A minibinder against a mycobacterial polyketide cyclase

The starting design was a helical minibinder of 66 residues that laid its first and third helices against the target, a polyketide cyclase from Mycobacteriaceae. None of these binders was made or assayed, so all structures and outcomes are predictions.

Target sequence: MIGTAWNVTPAEMAADLPCDDLMPNAVRLDRAIAIDAPTSIVFAWLCQLRVAPYSYDLLDNTGRRSPQTRSAALTELALGQPFVRIFGRTHVFELAAFEQGRHITLRSPRGSAMARFGAVSNTYAVSRAGNGSRLHVRVLFDGPWLAGQTLALVNLVMMRKQLLVLKKLAERDAVILRESAHLHDDLALG

Starting binder sequence: QFHKAIIIFLYLAHVFLKRVAAKGGDDEFPTEEEIEEFYEKYGLDEEEREFFLEVLEDFKEVLKEQ

On binder helix 1, F9 sat among target Y56, V154, V157 and M158, while F2 and L17 covered the surface to either side. On binder helix 3, F51, V55, F59 and V62 supplied hydrophobic packing, and the acidic E54, D58 and E65 paired with target K161 or R160.

Trial 1. E47D shortened a helix 3 glutamate that only grazed target L58. The change was predicted to be harmless but offered no gain, and it was dropped. D47 held no lasting contact, which suggests that this peripheral acid contributed little at either length.

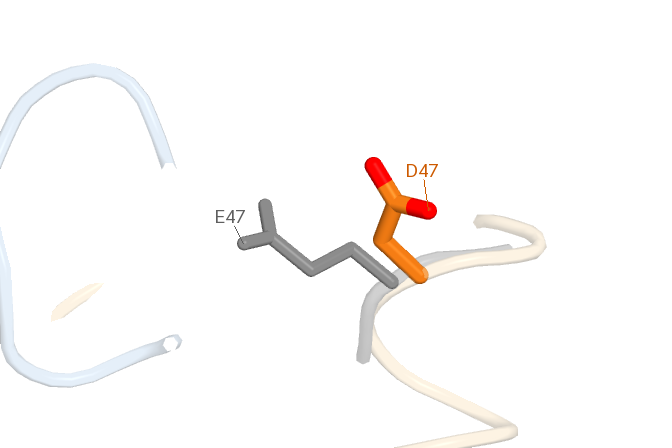
E47D, with the old binder overlaid on the new pose, the old side chain gray and the new one orange; target residues, blue in close-ups, are too distant to appear here. In every panel, a dashed line is a polar contact in that particular model; the text goes by what most predictions agree on, which may be fewer bonds.

Trial 2. D58V removed a helix 3 aspartate that packed against target Y56, hydrogen bonded to it and formed a salt bridge with target R160. The predicted effect was strongly negative. V58 rested on target L156 and R160, the binder shifted, and its F9 lost target Y56 and M158. Valine can make neither polar bond, and those bonds probably held the binder in register.

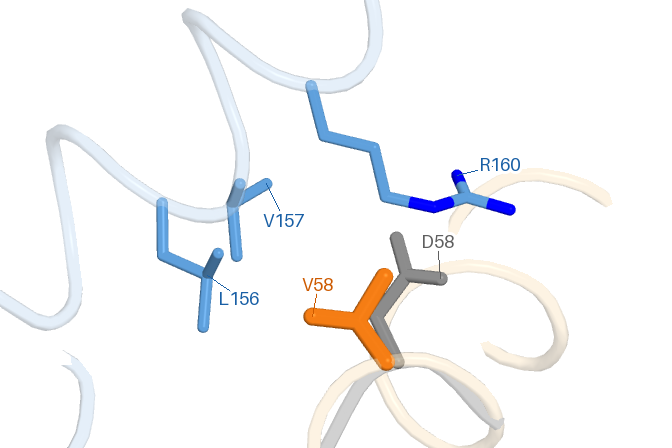
D58V beside target L156, V157 and R160, with the old binder overlaid on the new pose.

Trial 3. V55A trimmed a helix 3 valine that leaned on target Y56. The variant was level with the starting design by the score and was not kept. A55 made no consistent target contact, while binder A5 picked up target L59. The valine seemed dispensable, perhaps because several other binder residues also covered target Y56.

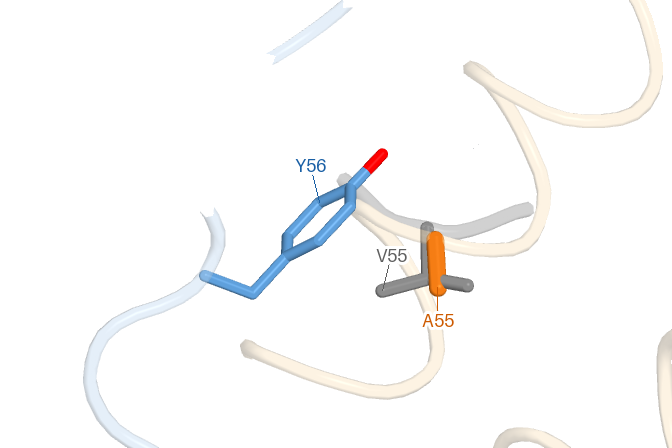
V55A next to target Y56.

Trial 4. F51I+F59N replaced two helix 3 rings, F51 against target Y56 and L58, and F59 against target L153 and V157. Together they were predicted to be harmful. I51 kept both partners and added target L59. N59 hydrogen bonded to target Y56 and R160 and still met V157, but no longer covered L153. The new bonds may not have repaid the lost hydrophobic cover, although neither change was tried alone.

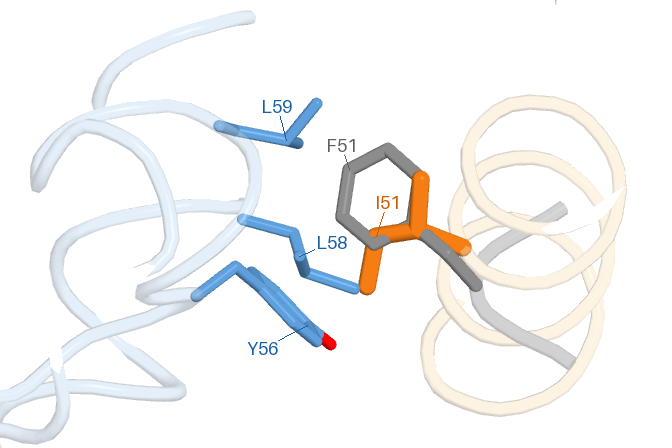
F51I with target Y56, L58 and L59.

Trial 5. F9W+F16E altered helix 1, where F9 nestled among target Y56, V154, V157 and M158, and F16 brushed target L153. This design was inferior by the score. W9 retained those partners and reached target L59, while E16 found no regular partner. The contacts alone do not explain the decline. The larger ring may have crowded the site, or the charge may have been unwelcome near a leucine.

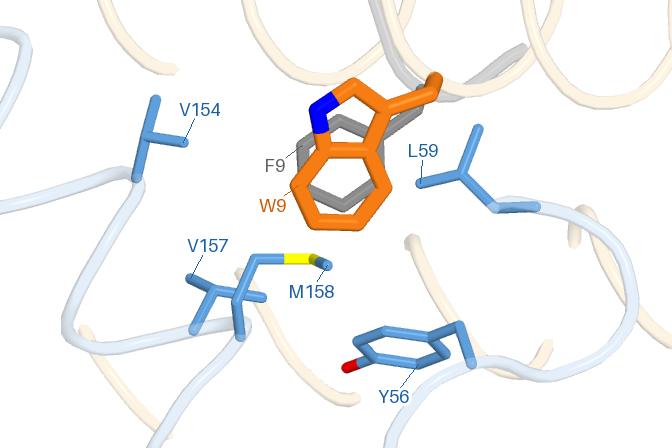
F9W among target Y56, L59, V154, V157 and M158.

Trial 6. E61A+Q66E changed the binder's C-terminal end, where E61 lightly touched target R160 and Q66 hydrogen bonded to the backbone of target G3. The predicted effect was neutral, and the starting design stayed. A61 still skimmed target R160, and E66 made only glancing contact with target G3, A5 and L156. The terminal hydrogen bond appeared to be worth little, as is common at a flexible chain end.

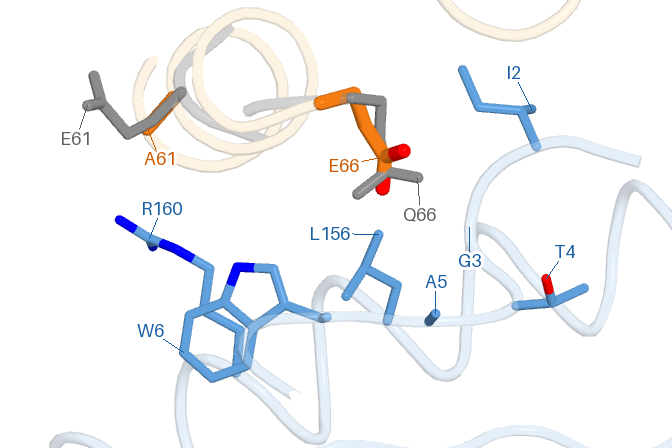
E61A+Q66E near target G3, A5, L156 and R160.

Trial 7. E54I+V55F changed two helix 3 neighbors that both lay against target Y56, with E54 also forming a salt bridge to target K161. The pair was predicted to be very harmful. I54 scarcely reached target Y56. F55 pressed on target Y56, V157 and M158, the very residues that binder F9 now lost. The new ring seemed to displace F9, and losing the acid may have added to the cost.

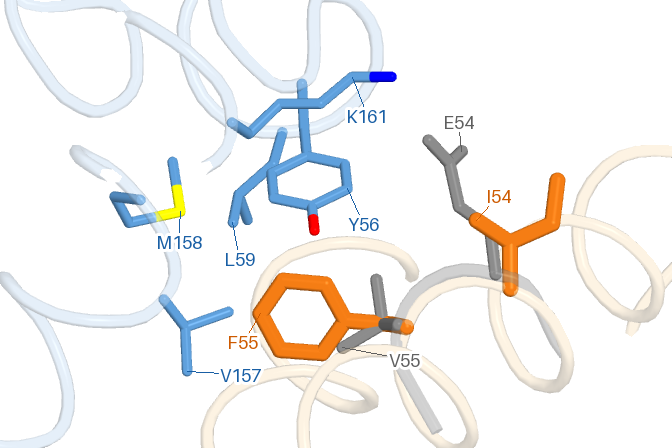
E54I+V55F with target Y56, V157, M158 and K161.

Trial 8. V62F+E65L altered the end of helix 3. V62 had touched target L156 and V157, and E65 had made a hydrogen bond to target W6 and a salt bridge to R160. By the score, the result was far inferior. F62 lay on target L156 and R160, and L65 hardly met R160. The binder moved, and its F9 lost target V154 and M158. Added bulk, lost polar bonds or both could have unseated it.

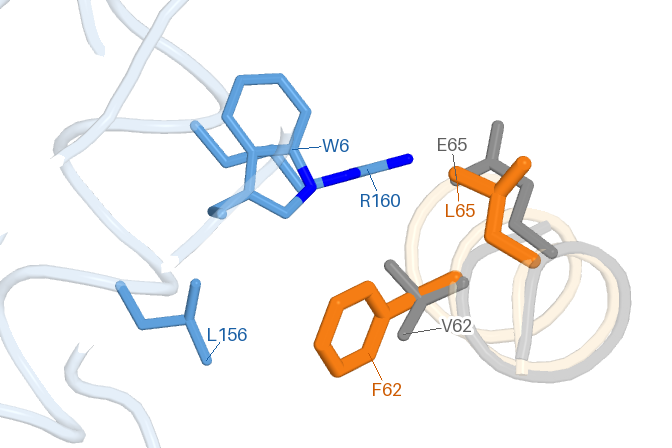
V62F+E65L beside target W6, L156 and R160, with the old binder overlaid on the new pose.

Trial 9. V55F alone enlarged the valine that rested on target Y56. Its predicted effect was negative. F55 again took target Y56, V157 and M158 from binder F9, so the two rings probably competed for one space. Since alanine had been tolerated, this position appeared to need a small side chain. The milder decline than in trial 7 suggests that E54I had carried a cost there too.

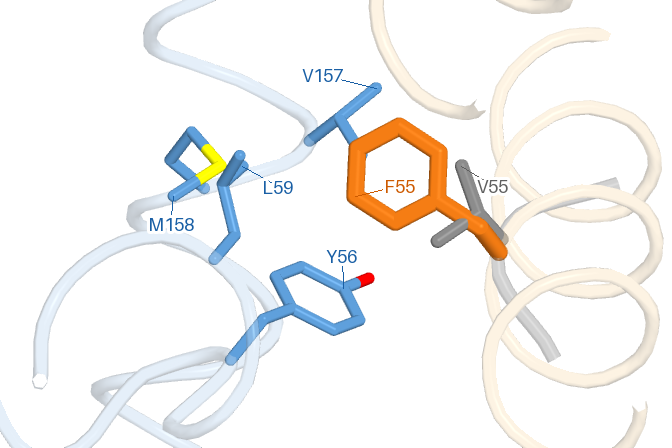
V55F among target Y56, L59, V157 and M158.

Trial 10. Q66Y replaced the terminal glutamine that hydrogen bonded to the backbone of target G3. It was predicted to be neither helpful nor harmful and was set aside. Y66 kept that bond and added packing against target I2, but binder F59 lost target L153, and binder E65 lost its salt bridge to target R160. The gains and losses may have canceled.

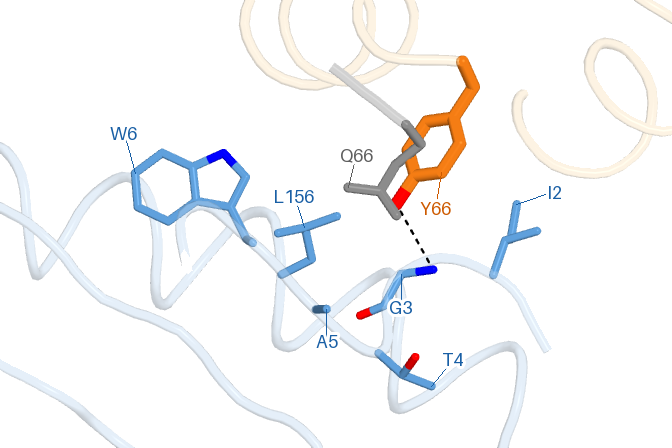
Q66Y beside target I2, G3, W6 and L156.

Trial 11. E47W+D58W put tryptophans in place of E47, at the fringe of target L58, and D58, the partner of target Y56 and R160. The predicted effect was severely negative. The binder could not be placed reliably, so no new contacts could be assigned. Given trial 2, losing D58 is a plausible cause, though a role for W47 cannot be excluded.

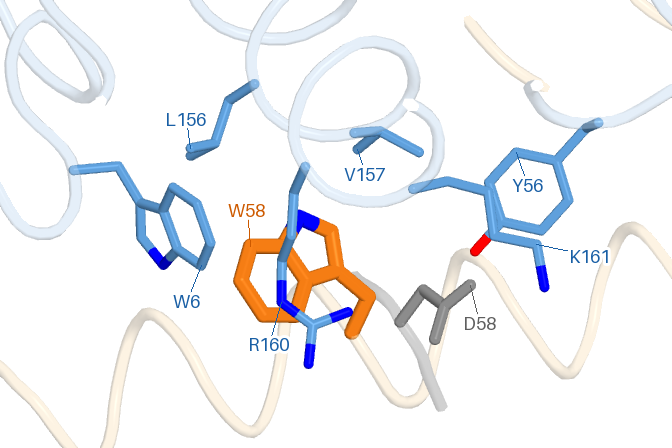
D58W with target Y56, L156, V157, R160 and K161.

Trial 12. F51I+E54D reduced two helix 3 side chains. F51 had covered target Y56 and L58, while E54 had touched target Y56 and paired with K161. The combination was predicted to be harmless, without enough benefit to be kept. I51 settled on target L58 and L59, and D54 had no stable partner. Neither the ring nor this salt bridge seemed essential, although new helix 1 contacts may have compensated.

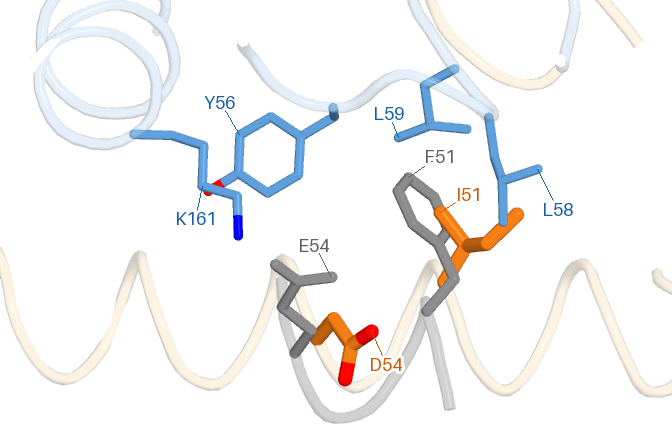
F51I+E54D near target Y56, L58, L59 and K161.

Trial 13. F16L+L17N changed helix 1, where F16 grazed target L153 and L17 lay across target Q149, T150 and L153. The variant was inferior by the score, leaving the starting design in place. L16 packed against target L153, and N17 traded the leucine's packing for a hydrogen bond to target T150. Binder F9 also lost target Y56 and V157. The small polar residue may have covered this patch poorly, but the two changes were not separated.

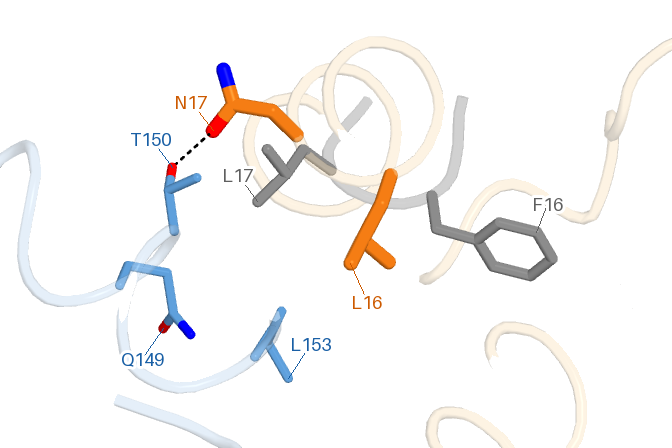
F16L+L17N against target Q149, T150 and L153.

Trial 14. L63K replaced a helix 3 leucine that had no persistent contact with the target. The change was predicted to be helpful, and this became the best design so far. K63 did not engage the target either. Elsewhere, binder A5 gained target L59, binder F16 gained target L153, and binder V62 lost target V157. No direct contact explains the benefit; lysine may have suited the solvent better or subtly adjusted the helices.

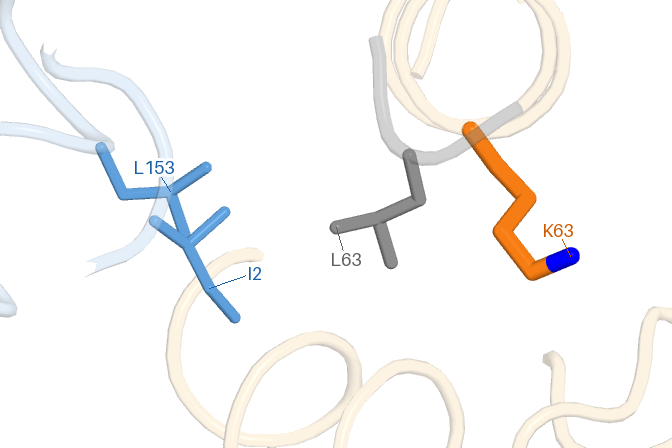
L63K with target I2 and L153.

Trial 15. F2Y+E47R was made on the L63K design, in which F2 lay against target F87 and E47 just reached target L58. The predicted effect was neutral, and neither change was retained. Y2 left target F87 and only skimmed L58 and L59. R47 packed against target L58 and G63 and hydrogen bonded to the G63 backbone. Its new contacts may have offset the loss at binder position 2.

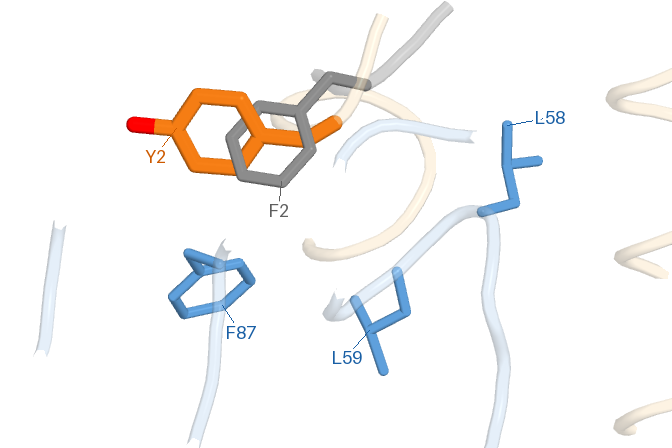
F2Y near target L58, L59 and F87.

Trial 16. L17G, also on the L63K design, removed a side chain that covered target Q149 and L153. It was predicted to be highly harmful. G17 kept only faint contact with target L153. This single change pointed to a need for a substantial side chain here, in keeping with trial 13, although glycine may also have destabilized the helix.

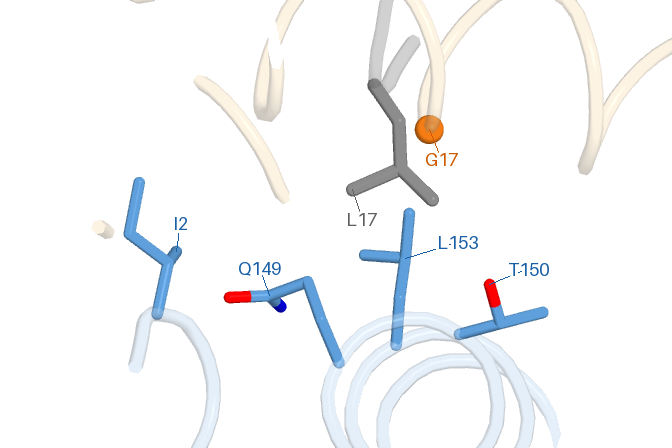
L17G with target I2, Q149, T150 and L153.

Trial 17. F9L+L17Y changed helix 1 of the L63K design, where F9 touched target Y56, L59, V154, V157 and M158, and L17 touched target Q149 and L153. The result was superior by the score, and both changes were kept. L9 met only target V154 and M158, while Y17 spanned target I2 and Q149. Binder D58 gained a salt bridge to target K161, and binder V62 lost target L156. A smaller central residue and a longer one at the edge may have seated the binder better, but neither can be credited alone.

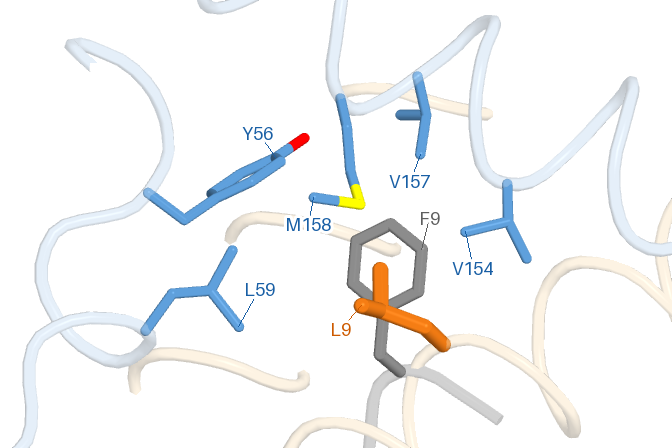
F9L among target Y56, L59, V154, V157 and M158.

The best design overall was F9L+L17Y+L63K. It was far superior to the starting design by the score, and its interface was predicted with confidence.

Final binder sequence: QFHKAIIILLYLAHVFYKRVAAKGGDDEFPTEEEIEEFYEKYGLDEEEREFFLEVLEDFKEVKKEQ

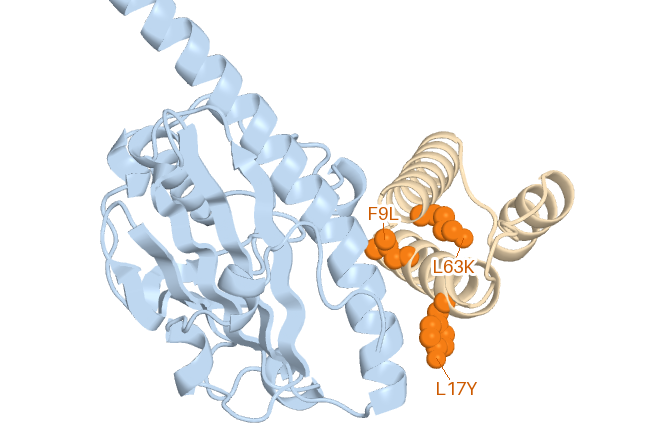
The final complex, with the target pale blue, the binder pale orange and the side chains changed by F9L+L17Y+L63K as orange spheres.

The predictions favored a binder that combined hydrophobic packing with acids facing the target's basic residues. Binder D58, bonded to target Y56, R160 and K161, was the clearest anchor. Binder E65, which met target W6 and R160, and F59, which covered target L153 and V157, also looked worth keeping, though each was replaced only in a paired change. On helix 1, the favored combination was leucine at position 9 against target V154 and M158 with tyrosine at position 17 against target I2 and Q149. Lysine was preferred over leucine at binder position 63, outside direct contact, while positions 47, 61 and 66 tolerated substitution.

The predictions argued against a hydrophobic replacement for binder D58, glycine at position 17, and a large ring at position 55 alongside F9. With less certainty, they also disfavored asparagine at 17 or 59 and extra bulk at 9 or 62. Additional contacts did not help when a new side chain took them from a neighbor.